User: What is the target?

Model: It is a protein from a Caldilineaceae bacterium containing a phosphotyrosine protein phosphatase I domain.

User: Here is the target sequence: MPSILIVCTANQCRSPLGEALLRQLLQADAKGADWQVESAGTWATNGRSAHPDMCIAAEESGLDLYQHQARNVDAISLEQYNLILTMEQSHKEALQIEFPSIRNRVFLLSEMLGVTYDIPDPIGGPLDDYRATVRELKRLLQLSLPRIIELTQST

And here is the starting design, a 94-residue minibinder: SKEEELRKLMARAKAFVSSLNFGDLTDAVFSFFLENFEEISERGKELAREKIKAFLESKGLSEELSEEAKEAFYEAMYEFSVQFGKRLRKILER

The predicted pose of the binder on its target:
Amino acid sequence: MPSILIVCTANQCRSPLGEALLRQLLQADAKGADWQVESAGTWATNGRSAHPDMCIAAEESGLDLYQHQARNVDAISLEQYNLILTMEQSHKEALQIEFPSIRNRVFLLSEMLGVTYDIPDPIGGPLDDYRATVRELKRLLQLSLPRIIELTQST
Amino acid sequence: SKEEELRKLMARAKAFVSSLNFGDLTDAVFSFFLENFEEISERGKELAREKIKAFLESKGLSEELSEEAKEAFYEAMYEFSVQFGKRLRKILER
Repeated sequence: MPSILIVCTANQCRSPLGEALLRQLLQADAKGADWQVESAGTWATNGRSAHPDMCIAAEESGLDLYQHQARNVDAISLEQYNLILTMEQSHKEALQIEFPSIRNRVFLLSEMLGVTYDIPDPIGGPLDDYRATVRELKRLLQLSLPRIIELTQST
Repeated sequence: SKEEELRKLMARAKAFVSSLNFGDLTDAVFSFFLENFEEISERGKELAREKIKAFLESKGLSEELSEEAKEAFYEAMYEFSVQFGKRLRKILER
């Protein structure tokens, strides 16, 4: 069963949101409807909840993050994932250095559109920063879905 | 090897500091961390907060960041210092 991992730093804001958004998009797609989508962080504390403001902003878009539990990348087997998508270039580089066996499966999310930019962490900002993150990730994942499906299937 | 493990740790540390969104000041933040992580991790959150506050003031960032952003930074640096120190000690004591 194909599986996709979304990675940010703490696994409390960007990657839980990205996980929920991508799962929703795939469930509506004929090819990816039963694929697994999960998330983790390069510097996460296992068991922490998604940030309250991230939960509020996601809920406004029909996404439920209240049951999320953070996981560090050290607590999972990265080899099980067909595709690993990171929020920042530095996340990609750290994973490629630390886990050479999955180097070819790690991409910066914006690379799905042929560009390179980081998705900023909303932590520490007002609620509107979290809302902006929802809008940006929704847009980015919607546009990226065909490439994500293609890469996941071609492994 | 210890060299390979240190490289992995430093890459993860660079990723953490880059995620803090300091732009051109990222290298300065990284240097501050490397000089202070041990004291930050050992002396507790309140002392860590004082050192980090002094650092932010020295870079002119204290007035540019909201109190919420500063608190998030204090927490992140403390947790990072603890975990970095733990991993580094493990590598060096092998």

Where does it sit?

Model: Its first and fourth helices lie against a site that includes the target's loop residues T42, W43 and R48, a helical stretch from S90 to E98, and a loop from P120 to P126. None of these binders has been made or tested, so all structures and outcomes are predictions.

User: The first step is K8->Y, in binder helix 1, where lysine rests against target E98. Is this a predicted gain in affinity?

Model: No, predicted affinity falls sharply, and no reliable binding arrangement emerges. Tyrosine adds bulk and removes a positive charge that probably suits the glutamate.

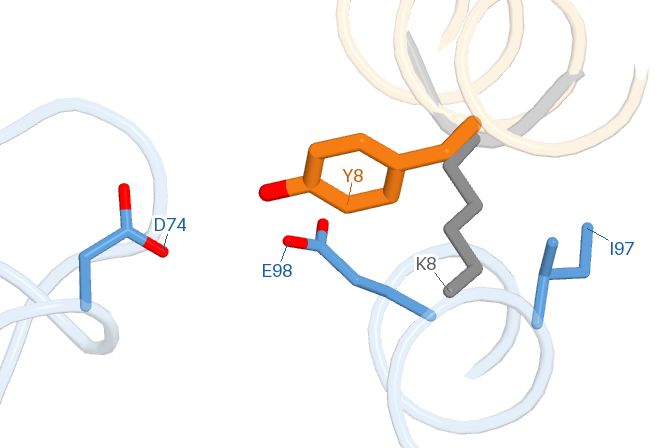
K8->Y, overlaid on the earlier design's pose near D74, I97 and E98, with the old side chain gray, the new one orange and target residues blue. Throughout, dashed lines are the polar contacts of just the one model drawn; only those that persist from model to model count as bonds in the text.

User: Next come A11->S and F80->I together. Binder A11 touches target A94 and I97, while F80, in helix 4, lies against target W43. How does modelled binding compare with the running best?

Model: It is about the same, so neither edit is kept. S11 touches only I97, and I80 still meets W43. Binder R12, F16 and Q83 add contacts with W43, while S19 loses its hydrogen bond to target T9. These changes may offset one another.

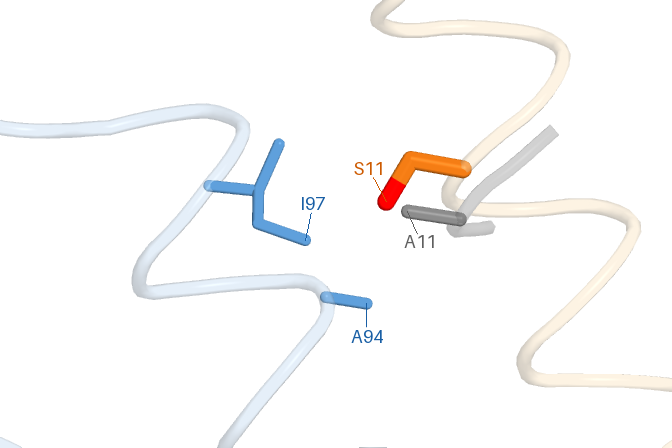
A11->S beside target A94 and I97.

User: Binder Q83, in helix 4, also leans on target W43. What would you expect Q83->K to do to binding?

Model: Probably weaken it. The model cannot place this variant with confidence. A positive charge may be unwelcome here, one helical turn from the binder's own R87.

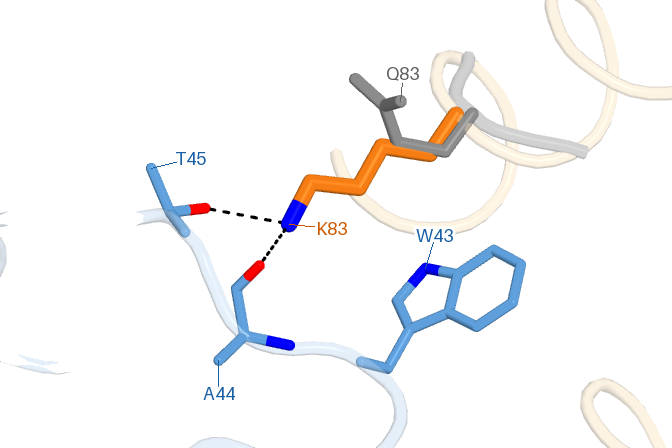
Q83->K near target W43, A44 and T45.

User: Could F80->L alone, replacing the ring against target W43, boost predicted binding?

Model: No, it is predicted to reduce binding, and the docking becomes uncertain. Isoleucine was tolerated alongside A11->S, so side-chain shape may matter more than aromaticity.

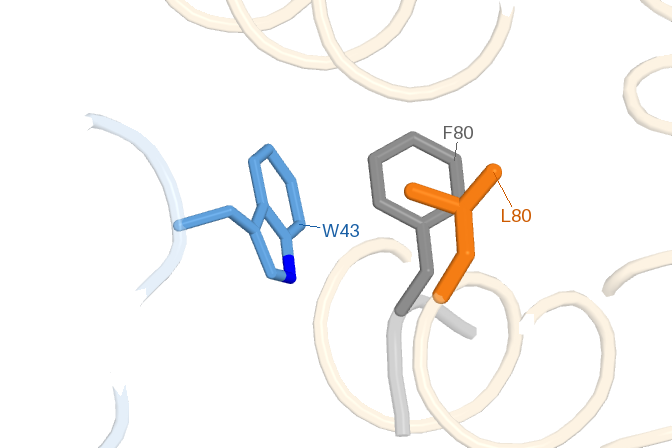
F80->L next to target W43.

User: Binder E79, in helix 4, forms a salt bridge with target R48. Does E79->D raise computed affinity?

Model: No, computed affinity is essentially unchanged, and E79 stays. Aspartate keeps the bridge, presumably because the flexible arginine can reach the shorter acid.

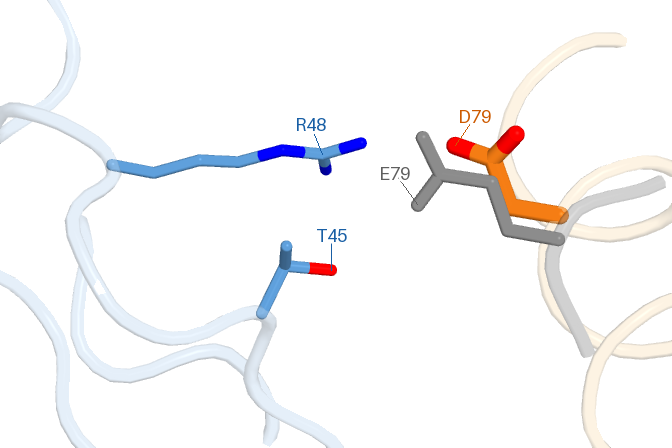
E79->D with target T45 and R48.

User: How does Q83->D, another replacement for the glutamine on target W43, compare with the running best?

Model: It is predicted to bind much more tightly and becomes the running best. D83 still touches W43, and binder F16 and R87 now do too, although A11 loses target I97. The short acid may help position R87 against the tryptophan, which would also fit lysine's poor result.

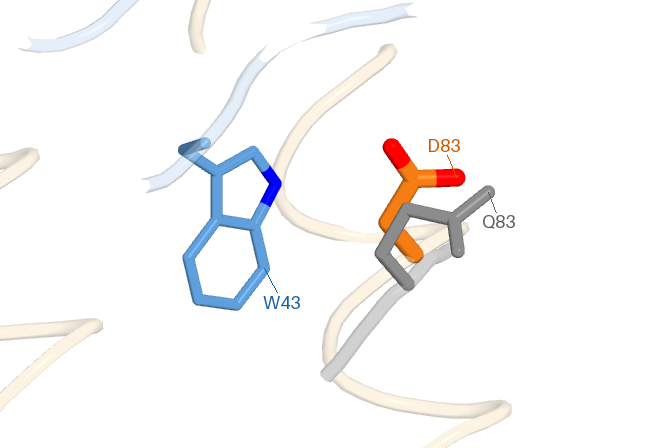
Q83->D against target W43.

User: The next step pairs A11->N and A15->S in helix 1. These alanines touch target A94, and S90 and H91, respectively. What effect on binding do you expect?

Model: Probably a large weakening. N11 only grazes A94 and I97, while S15 touches and hydrogen-bonds to S90 but loses H91. Polar groups may fit poorly on this close-packed face, though neither edit can be singled out.

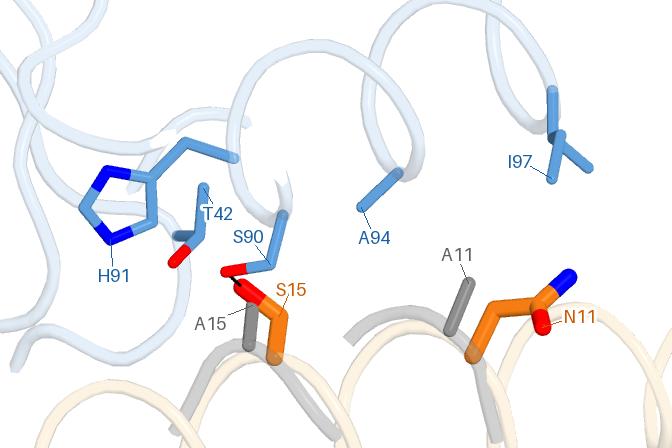
A11->N and A15->S among target T42, S90, H91, A94 and I97.

User: Could F80->R, replacing the phenylalanine on target W43, boost modelled binding?

Model: No, modelled binding drops steeply, with no dependable placement. Arginine can stack on tryptophan, but this spot seems to need a well-fitting hydrophobic group.

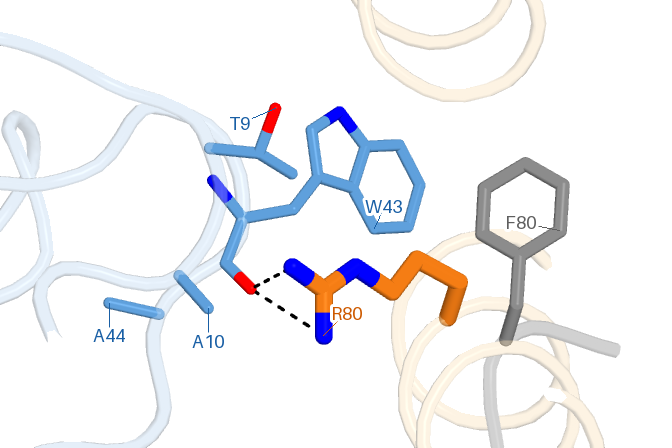
F80->R near target T9, A10, W43 and A44.

User: Binder R12, in helix 1, forms salt bridges with target D74 and E98, hydrogen-bonds to N72 and the T42 backbone, and lies against T42 and W43. Is R12->H a predicted gain?

Model: No, predicted affinity is far lower, and the binder's position is unresolved. Histidine is shorter and mostly neutral, so it is unlikely to span both acids.

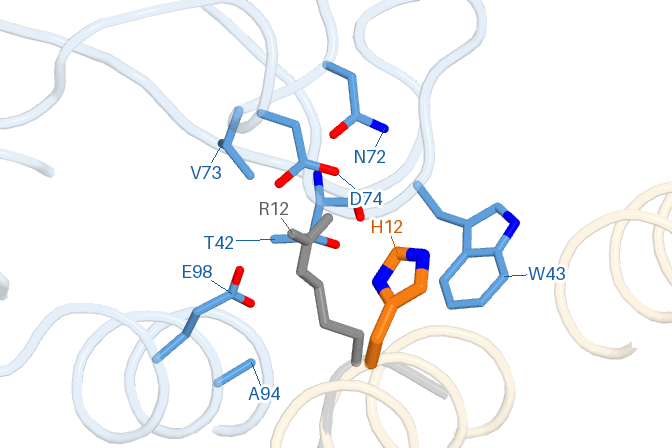
R12->H, overlaid on the earlier design's pose amid target T42, W43, N72, V73, D74, A94 and E98.

User: Now take A15->V with F80->A. Binder A15 touches target S90 and H91, and F80 touches W43. How does this compare with the running best?

Model: It is predicted to bind far more weakly, without a convincing arrangement. Valine may crowd its neighbors, and alanine may leave a gap beside W43. Either or both could be responsible.

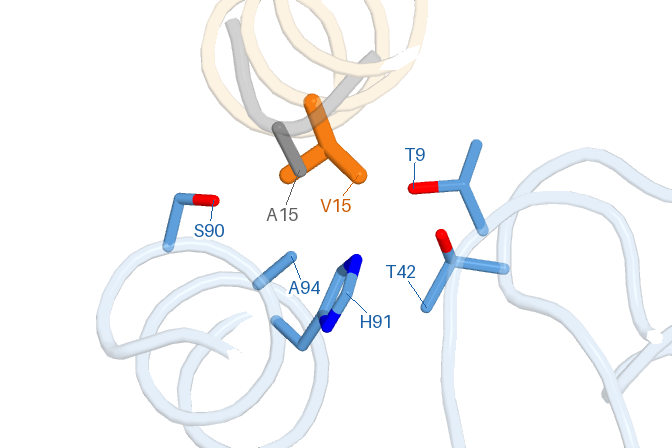
A15->V near target T9, T42, S90, H91 and A94.

User: Binder K8 touches target E98, and N21, in a binder loop, hydrogen-bonds to the backbone of target D121. What would you expect from K8->R with N21->F?

Model: Probably much weaker binding, and the model settles on no clear complex. Arginine preserves the charge, whereas phenylalanine cannot make the side-chain hydrogen bond. That casts suspicion on N21->F without isolating it.

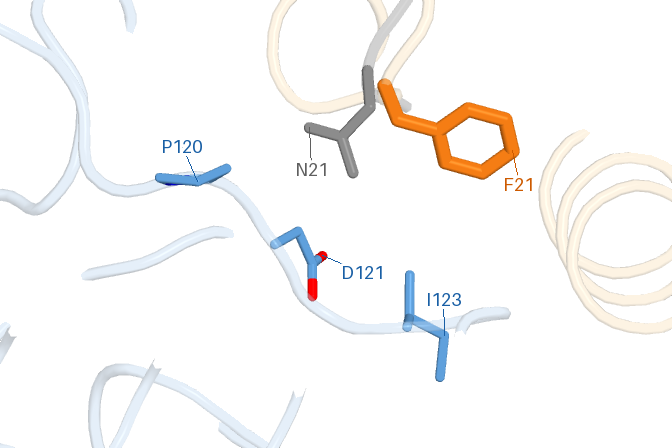
N21->F beside target P120, D121 and I123.

User: Could R12->V, replacing the arginine that bridges target D74 and E98, boost predicted binding?

Model: No, predicted binding falls greatly, again with no trustworthy placement. Valine offers neither charge nor side-chain hydrogen bonds. Together with histidine, it suggests this position needs arginine's reach and charge.

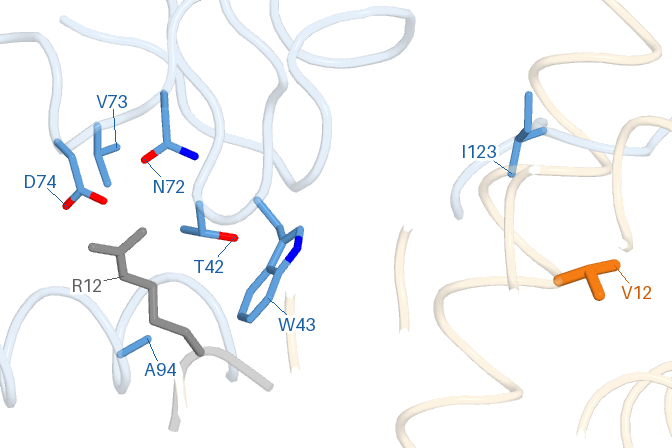
R12->V, overlaid on the earlier design's pose amid target T42, W43, N72, V73, D74, A94 and I123.

User: Binder D83 sits against target W43. Does D83->W improve computed affinity?

Model: No, computed affinity is much lower. W83 touches W43, but binder L9 and R12 lose that contact, and R12 loses its hydrogen bond to target N72. New contacts from binder A11 to target I97 and from S19 to T9 do not compensate. The large ring probably disturbs the packing around W43.

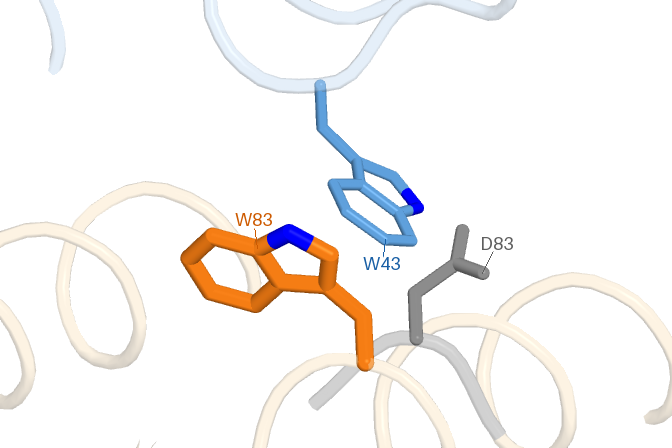
D83->W against target W43.

User: Binder E68, in helix 4, only brushes target G124. How does E68->K compare with the running best?

Model: It is predicted to bind more tightly and becomes the running best, retaining D83. K68 forms a salt bridge with target D53, lies along G124 and G125, and hydrogen-bonds to the G125 backbone. Reversing the charge likely turns repulsion from D53 into attraction.

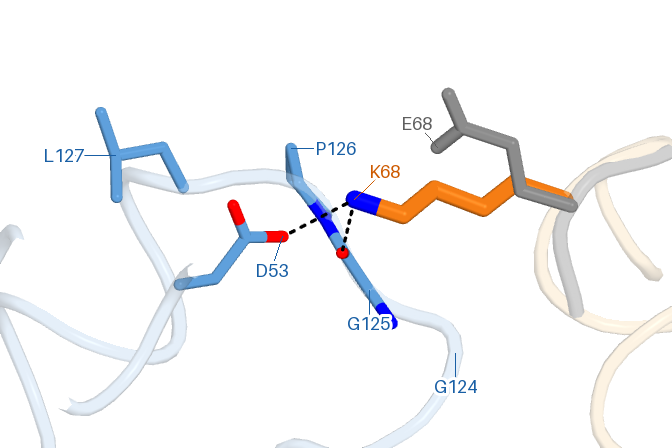
E68->K with target D53, G124, G125, P126 and L127.

User: Next are A69->R and G85->R, both in helix 4. Binder A69 shares a backbone hydrogen bond with target G124, and G85 has no consistent target contact. What do you expect for binding?

Model: Probably stronger binding, and both edits join the running best. R69 keeps the backbone bond, and R85 still makes no lasting contact, so the contacts do not explain the gain. Replacing glycine might steady the helix, but neither edit can be credited alone.

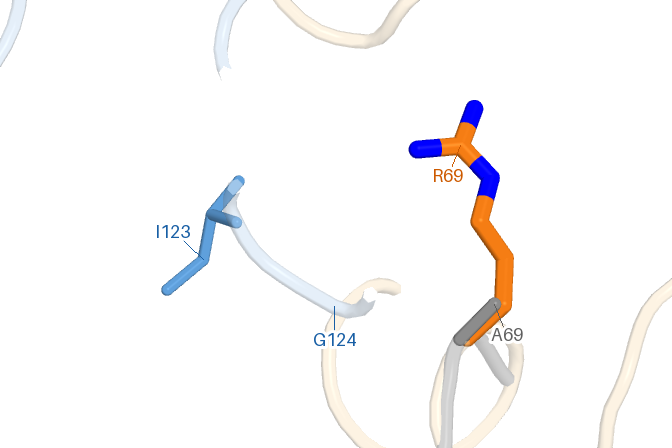
A69->R beside target I123 and G124.

User: Could N21->H, replacing the asparagine bonded to the backbone of target D121, boost modelled binding?

Model: No, modelled binding is greatly reduced. Yet H21 keeps that bond, adds one to target E88 and touches P120, while binder A11 regains target I97. The contacts do not account for the loss, though the ring may strain the binder's loop.

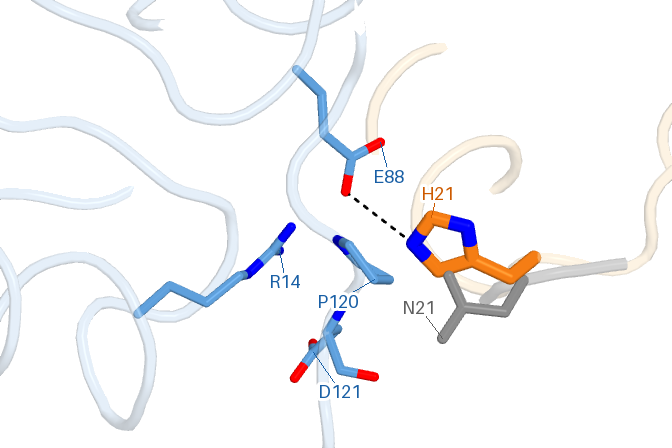
N21->H among target R14, E88, P120 and D121.

User: Is N21->P with R87->E a predicted gain? Binder N21 bonds to the target D121 backbone, and R87, in helix 4, rests on target W43.

Model: No, predicted affinity drops heavily, and the docking is unreliable. Proline cannot donate a hydrogen bond, while glutamate removes a positive charge from W43 and may repel binder D83. Their separate effects are unknown.

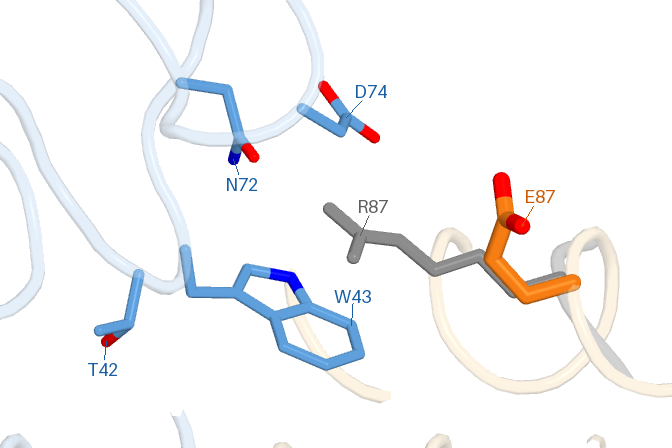
R87->E near target T42, W43, N72 and D74.

User: N21->Q lengthens the amide that bonds to the target D121 backbone. How does it compare with the running best?

Model: It is predicted to bind more weakly, though the loss is smaller than with histidine. Q21 keeps the bond and touches P120 and D121, and binder A11 again reaches target I97. The added contacts do not explain the decline; asparagine's shorter length may simply suit the loop.

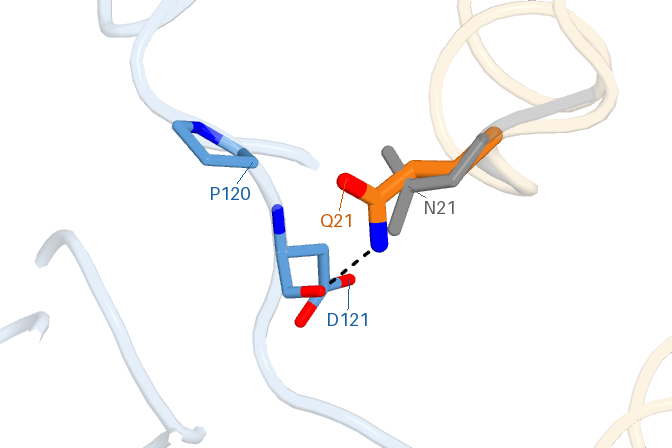
N21->Q beside target P120 and D121.

User: Which design is best overall?

Model: The one carrying Q83->D, E68->K, A69->R and G85->R. It is predicted to bind far better than the start, with a confidently modelled interface.

Its sequence is: SKEEELRKLMARAKAFVSSLNFGDLTDAVFSFFLENFEEISERGKELAREKIKAFLESKGLSEELSEKRKEAFYEAMYEFSVDFRKRLRKILER

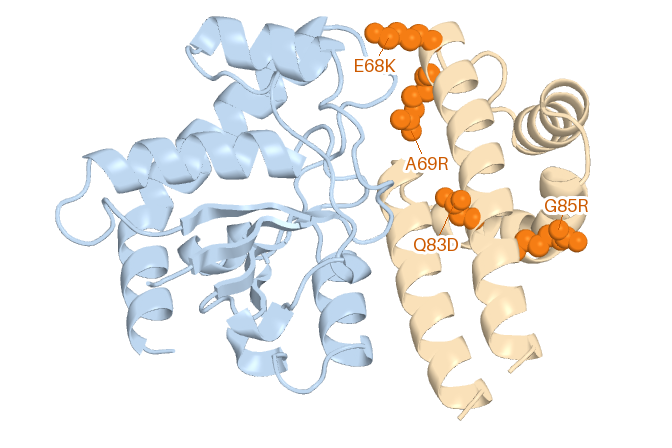
The final complex, with the target pale blue, the binder pale orange and side chains that differ from the start as orange spheres.

User: What does this target want from a binder?

Model: The predictions favor surrounding target W43 with binder L9, R12, F16, F80, D83, F84 and R87. Position 80 suits a well-fitting hydrophobic side chain such as phenylalanine, and 83 suits a short acid over glutamine, lysine or tryptophan.

They also favor complementary charges: binder R12 between target D74 and E98, K8 beside E98, K68 against D53, and either acid at 79 facing R48. Small residues at binder 11 and 15 appear to suit the target's S90 to A94 stretch. Hydrogen bonds run from binder S19 to target T9, from N21 to the D121 backbone, and from the backbone at 69 to G124. Arginines at 69 and 85 are favored as a pair.

The predictions argue against replacing binder R12 or N21, putting tyrosine at 8, or using leucine or arginine at 80. They also caution against choosing a larger side chain just for extra contacts, since at 21 those came with weaker computed binding.